A phenylalanine on a surface loop is the landmark of this site on the target, a PTS EIIA type-4 domain-containing protein from Erysipelotrichales. Nonpolar helix residues and a second, more polar loop complete the site, and the binder is a nanobody. All structures and binding effects here are computed predictions, and none has been measured.

Target sequence: MRRLVIASHERMAEGVKNTLDFITNSSFSVYAVNAYTTQIPLENQLQSVFEEFETEDEIVILTDMLTGSVNQACIPYRNDHVFLMTGFNIPAALEILLYPQDKKLSEKELLRIVETARAQLQLVVSTEELEDE

Starting nanobody, numbered sequentially rather than by an antibody scheme: QVQLVESGGGLVQAGDSLRLSCAASGLTFSNNPIGWFRQAPGREREFVASILPGLEGSYGTDSVKGRFAISRDNAKNTMYLQMNSLKPEDTAVYYCAATRRLSTGRVATYWGQGTQVTVSS

Predicted complex (target, then binder):
């Protein structure tokens, strides 16, 4: 089964999980790790989440920032079925969830999702600005 | 038993329009993520567009943005893909898909058999 793990400084991860659950009517397996919000060390929070997973599960970890302790703590989890993506946006998360559940994720496909998601980060400009006074 | 059946594919000329349909039984489209994927010869299956339960409007890939529109008729439990300004690059087998989270917590994906769309220059 595919699992999405969102890990962030503070409660950003919880907010993203709640947003994805709302958008998808909770149709997917999404977990949130809110680093530095309790006395529990980040490494122990991650371990507790990963202990819920089966060995056959595909895991994609989404972290808030490339340079930071949250992303660094996730790096050791990477393997042939656990992938790490950082600096994500909602389009990236959605495309990972919408990628066919019966097809295996690969690094190649995740790189394509990164490129598509980066294109969704845009400054919104009005085409009508030139027509207004 | 979930069954998805596509229809409306065919051979058309570049610049033409075509409308695909997907009828579902055993699954309610209004409550589940639904969408269209396509697979061109020699390429991997790619996401085209979807309707998500909690999102107004549609979500689609950049390559078809502005040309394709996904819609849903809840009374008929049917999803549509309106394809306008078709290009030879749109030639593919088009699949409808739906996702449902089962009571066991597992996530199931259901596919139609696919419908061929061929766009000649």
């Amino acid at each position: 089964m595919r699992r999405l793990v969102i890990a962030s400084h503070e409660r950003m991860a919880e907010g993203v999980k709640n947003t994805l659950d709302f958008i998808t009517n909770s149709s997917f397996s999404v977990y949130a790790v809110n680093a530095y919000t309790t006395q529990i060390p980040l490494e122990n929070q991650l371990q507790s989440v990963f202990e819920e997973f089966e060995t056959e599960d595909e895991i994609v970890i989404l972290t808030d920032m490339l340079t930071g302790s949250v992303n660094q703590a996730c790096i050791p989890y990477r393997n042939d079925h656990v992938f790490l993506m950082t600096g994500f946006n909602i389009p990236a998360a959605l495309e990972i969830l919408l990628y066919p559940q019966d097809k295996k994720l690969s690094e190649k496909e995740l790189l394509r999702i990164v490129e598509t998601a980066r294109a969704q980060l845009q400054l919104v400009v009005s085409t009508e600005e030139l027509e207004d006074e | 038993q979930v069954q998805l059946v596509e229809s409306g594919g065919g051979l058309v000329q570049a610049g033409d329009s075509l409308r695909l349909s997907c009828a579902a039984s055993g699954l309610t489209f209004s409550n589940n993520p639904i969408g269209w994927f396509r697979q061109a010869p020699g390429r991997e299956r790619e996401f085209v567009a979807s309707i998500l339960p909690g999102l107004e409007g549609s979500y689609g890939t950049d390559s078809v943005k502005g040309r394709f529109a996904i819609s849903r008729d809840n009374a008929k439990n049917t999803m549509y893909l309106q394809m306008n300004s078709l290009k030879p690059e749109d030639t593919a087998v088009y699949y409808c898909a739906a996702t449902r989270r089962l009571s066991t917590g597992r996530v199931a994906t259901y596919w139609g058999q696919g419908t061929q769309v061929t766009v000649s220059s």

At the start, binder Pro33, Thr99 and Val107 gather around that phenylalanine, target Phe28. CDR2 meets the helix residues, including target Ile23 and Leu98, while framework Phe37 and Trp111 rest against target Pro100. Each variant is built on the running best and compared with it.

Basically, L52M pushes predicted binding downward. Binder Leu52, in CDR2, nestles among target Ile23, Leu94 and Leu98, whereas the methionine version finds no reliable binding position. A branched leucine probably fills this nonpolar patch better than a longer, more flexible chain. Leu52 stays.

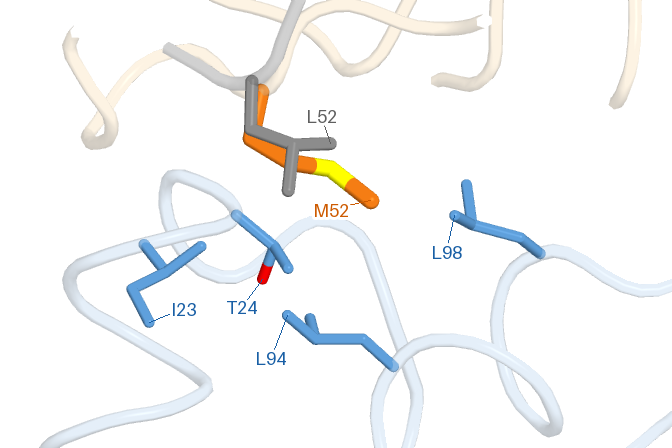
L52M beside target Ile23, Thr24, Leu94 and Leu98, with the old side chain in gray, the new one in orange and target residues in blue. In every panel, a dashed line is a polar contact in that particular model; only those that persist from model to model count as bonds in the text.

For L55Y, the computed effect on binding is strongly unfavorable. Leu55 of CDR2 only grazes target Ile23, yet with tyrosine the complex can no longer be modelled with confidence. The ring may be too bulky here, though so light a contact hardly explains so large a loss. The mutation is dropped.

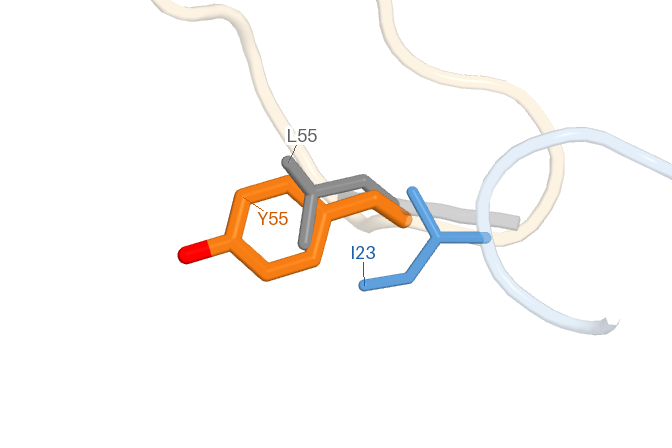
L55Y near target Ile23, with the variant laid onto the earlier design's pose.

As a result of T109Y, much of the predicted affinity is lost. Thr109 in CDR3 brushes target Gln101, and the tyrosine variant has no dependable placement. A small polar side chain may fit beside this target loop where a large ring cannot. The starting design remains the running best.

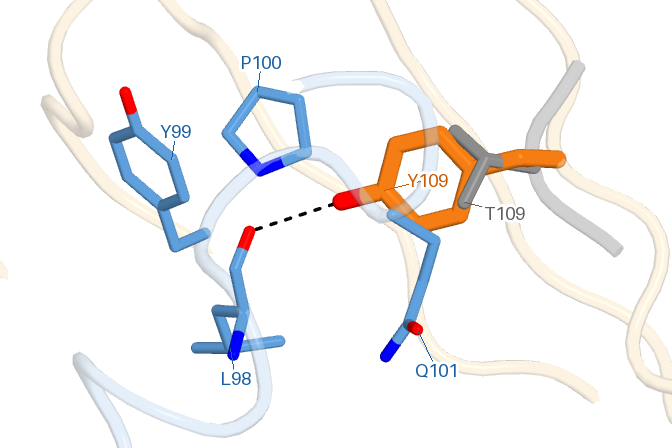
T109Y beside target Leu98, Tyr99, Pro100 and Gln101.

Checked in silico, G54R looks like an upgrade. Gly54 in CDR2 offers only a main-chain hydrogen bond to the backbone of target Ile23. Arginine keeps that bond, lies against target Phe22 and Ile23, and hydrogen-bonds to target Asn25. Binder Leu55 also settles onto target Ile23, and binder Arg101 onto target Ser29. Arginine's long hydrocarbon stem plausibly covers nonpolar surface that glycine leaves bare. G54R is carried forward.

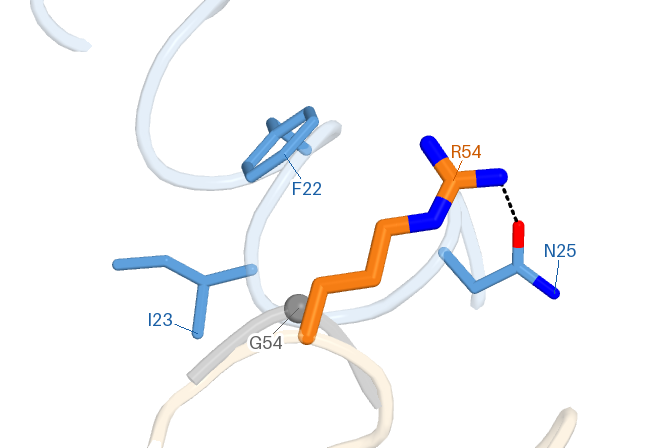
G54R with target Phe22, Ile23 and Asn25.

The V107M variant is expected to bind far less avidly than the running best. Val107 in CDR3 touches both target Phe28 and Gln101, linking the two loops of the site. With methionine, no trustworthy arrangement emerges, which suggests that this space suits a short, branched side chain. Val107 is retained.

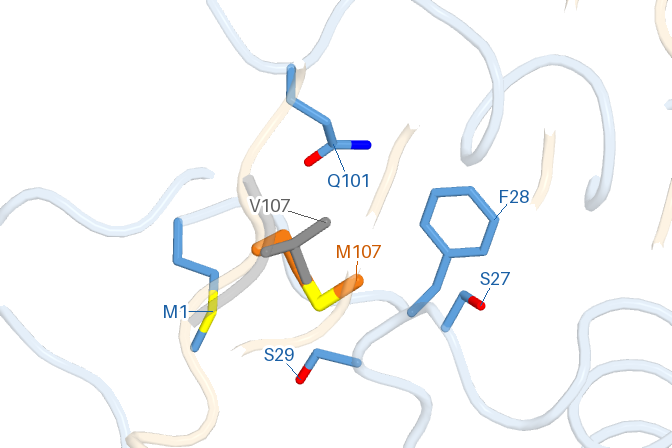
V107M among target Met1, Ser27, Phe28, Ser29 and Gln101.

With F29L and N32F together, modelled affinity stays about where it was. Both lie in CDR1, where position 29 has no lasting target contact and position 32 skims target Ser27, before and after. Elsewhere, binder Pro33, Glu44 and Pro53 gain contact with target Thr24, Lys103 and Ile23 respectively, while binder Trp111 loses its hydrogen bond to target Asp102. These shifts may offset one another, and neither mutation is kept.

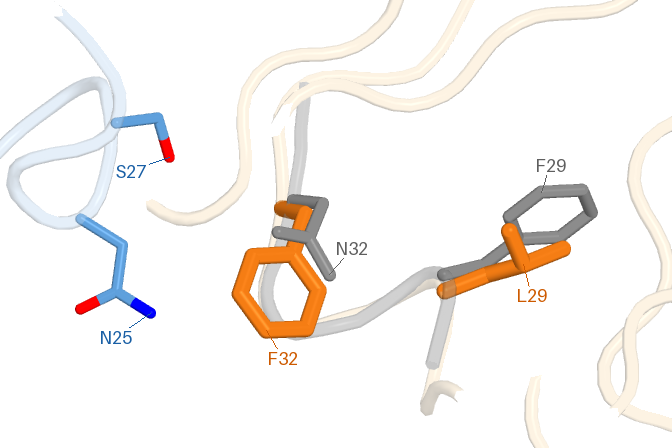
F29L and N32F with target Asn25 and Ser27.

A108L pushes predicted binding upward. Ala108 in CDR3 makes no persistent contact, and leucine only just reaches target Gln101. The clearer change is next door, where binder Thr109 now presses against Gln101 and hydrogen-bonds to its backbone, although binder Arg106 loses its packing against target Met1. Leucine may therefore help indirectly, by adjusting how CDR3 sits. A108L joins G54R in the running best.

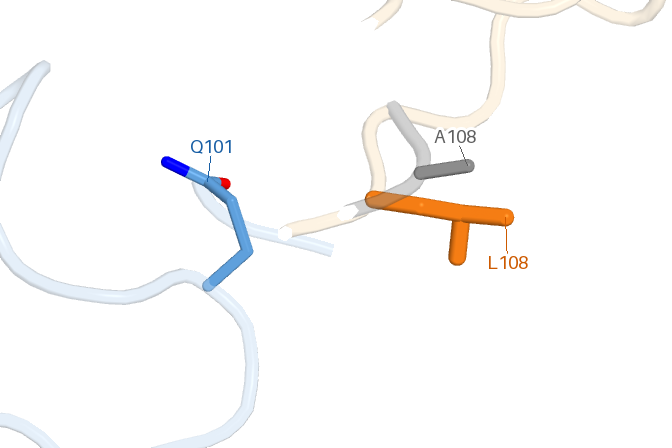
A108L next to target Gln101.

For the reversion R54G, the computed effect on binding is unfavorable. Glycine preserves the backbone hydrogen bond from CDR2 to target Ile23 but gives up the side-chain packing against target Phe22 and Ile23. Arginine's bond to target Asn25 is already absent in the running best, so the comparison points to nonpolar contact as its likely contribution. Arg54 stays.

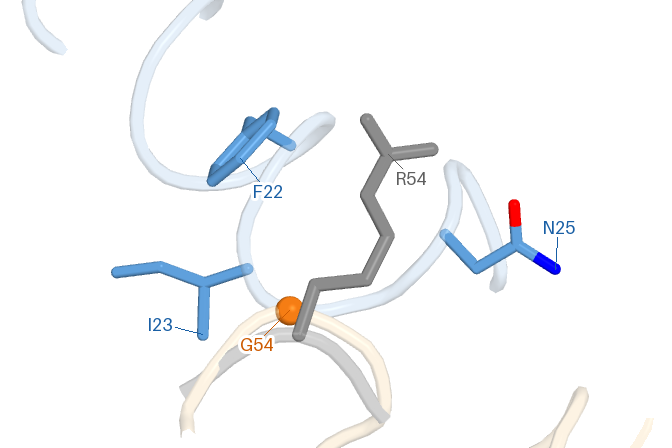
R54G with target Phe22, Ile23 and Asn25.

As a result of T99V and R100G, both in CDR3, predicted affinity is gained. Valine meets target Phe28 as threonine did, but replaces a hydroxyl with a methyl group, which may better suit the aromatic ring. Position 100 has no stable target contact as either arginine or glycine. Meanwhile, binder Glu44 forms a salt bridge with target Lys103, and binder Arg101 adds a hydrogen bond to the backbone of target Ser26. Neither mutation can be credited alone, and both are carried forward.

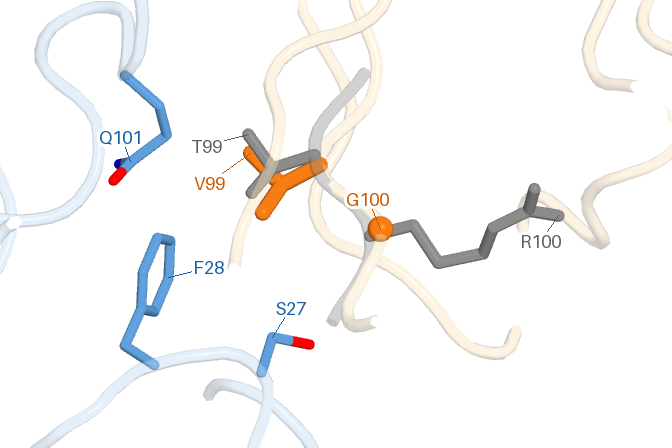
T99V and R100G with target Ser27, Phe28 and Gln101.

Checked in silico, R106Y looks like a wash. Arg106 in CDR3 makes glancing contact with target Met1, and tyrosine lies more fully against it. Chain ends are often mobile, which could be why the added contact brings no evident benefit. The running best keeps Arg106.

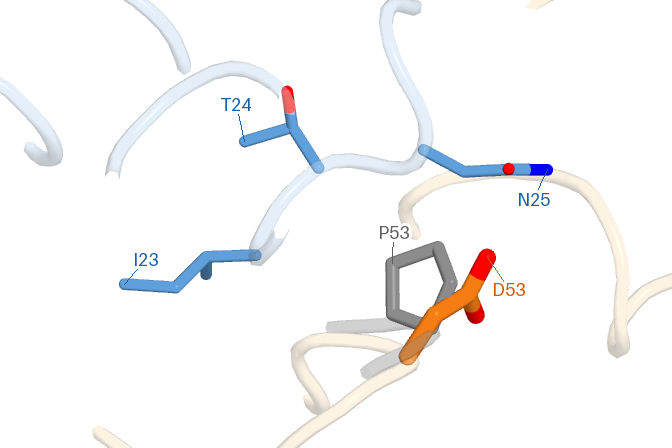
R106Y beside target Met1.

The Y59L variant is predicted to bind more avidly than the running best. Tyr59 of CDR2 lies against target Pro91, Glu95 and Leu98 in the starting design, but by this stage it has no consistent contact. Leucine lightly touches target Leu98. A smaller nonpolar side chain may be easier to accommodate beside that helix, though the contacts do little to explain the gain. Y59L is kept.

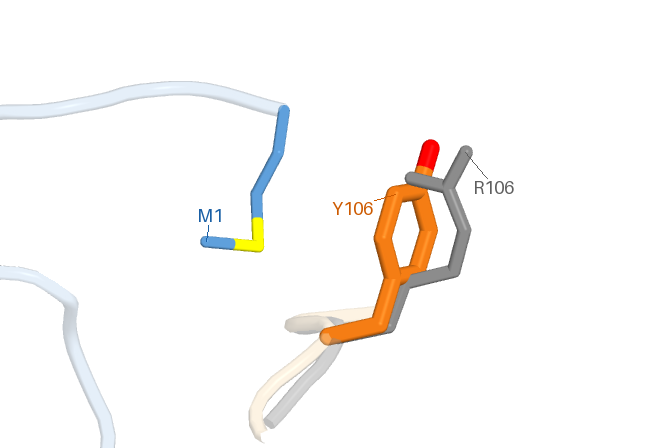
Y59L with target Pro91, Glu95, Leu98, Thr116 and Glu133.

With P53D, modelled affinity falls steeply. Pro53 in CDR2 rests against target Thr24 and Asn25, and the aspartate variant cannot be placed reliably. Proline's ring may hold the loop in a useful shape, and a negative charge could also be costly to bury here. Pro53 remains.

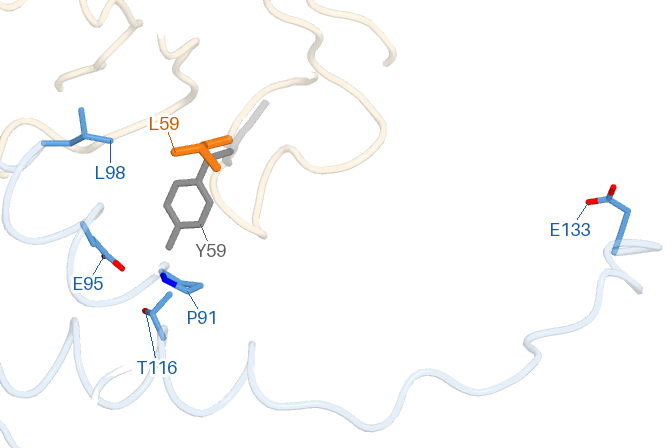
P53D beside target Ile23, Thr24 and Asn25.

Together, S50I and R54I push predicted binding sharply downward. Within CDR2, Ile50 turns serine's faint touch on target Leu98 into fuller packing, and Leu59 gains contact with target Leu94. Binder Ile54 still covers target Phe22 and Ile23, but the backbone hydrogen bond to Ile23 disappears. Isoleucine branches close to the main chain and might distort that bond, or the bulk at position 50 might shift the loop. The two effects cannot be separated, and both mutations are discarded.

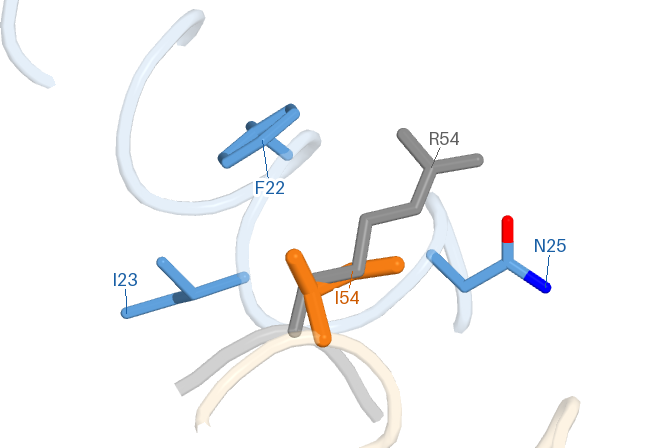
R54I with target Phe22, Ile23 and Asn25.

For P53A with L108I, the computed effect on binding is strongly unfavorable. Ala53 in CDR2 retains the contacts with target Thr24 and Asn25 and even adds a backbone hydrogen bond to target Ile23. Ile108 in CDR3 grazes target Gln101 as leucine did, while binder Arg101 loses its packing against target Ser27. These small changes do not account for the size of the drop. Lost proline rigidity would agree with P53D, but L108I may also contribute. Neither is kept.

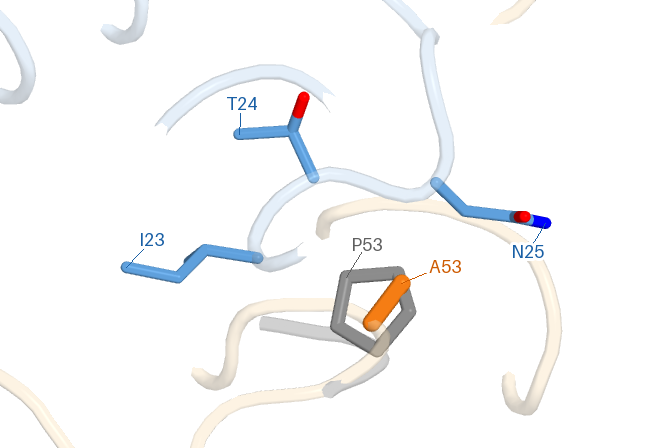
P53A beside target Ile23, Thr24 and Asn25.

As a result of L55I, predicted affinity is lost. Both isomers sit against target Ile23 from CDR2, so the contacts offer no explanation. Taken with L55Y, the result suggests that leucine's particular shape matters beyond its nonpolar character. Leu55 stays.

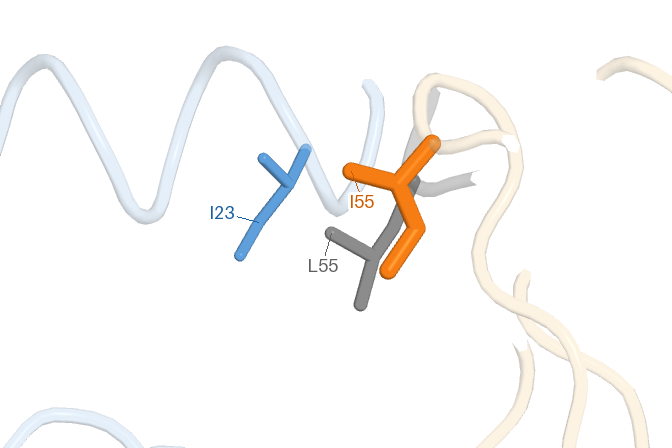
L55I next to target Ile23.

The best design overall carries G54R, Y59L, T99V, R100G and A108L. Its interface is modelled with confidence, and it is predicted to bind far better than the starting nanobody.

Final sequence: QVQLVESGGGLVQAGDSLRLSCAASGLTFSNNPIGWFRQAPGREREFVASILPRLEGSLGTDSVKGRFAISRDNAKNTMYLQMNSLKPEDTAVYYCAAVGRLSTGRVLTYWGQGTQVTVSS

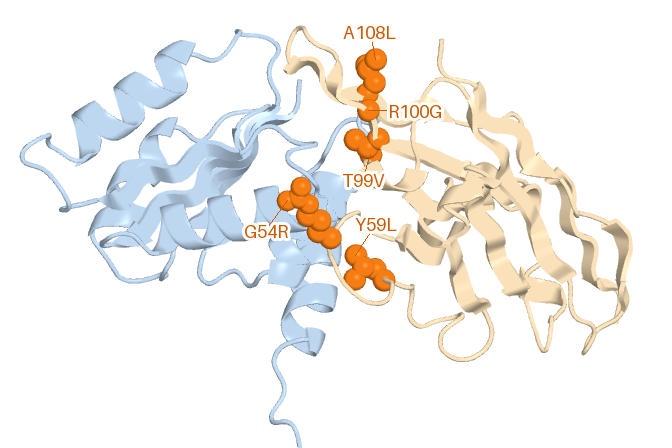
The whole final complex, with the target in pale blue, the binder in pale orange and the side chains that differ from the start as orange spheres.

Against this target, the predictions favor a closely fitted CDR2 over the helix residues. That means leucine at binder position 52 against target Ile23, Leu94 and Leu98, proline at 53, and leucines at 55 and 59. At 54 they favor arginine, which covers target Phe22 and Ile23 while preserving the backbone hydrogen bond.

Around target Phe28, the favored design places compact nonpolar residues, Pro33, Val99 and Val107, with Arg101 bonding to the target loop's backbone. Val99 is supported only in combination with Gly100. Along the other loop, binder Thr109 engages target Gln101, apparently helped by Leu108. Framework Phe37 and Trp111 cover target Pro100, Trp111 also bonds to target Asp102, and binder Glu44 pairs with target Lys103.

The predictions argue against methionine at binder position 52 or 107, tyrosine at 55 or 109, isoleucine at 55 and aspartate at 53, as well as S50I with R54I and P53A with L108I. Extra contact alone is not enough: they favor added nonpolar coverage that leaves the fit of the loops and their backbone hydrogen bonds intact.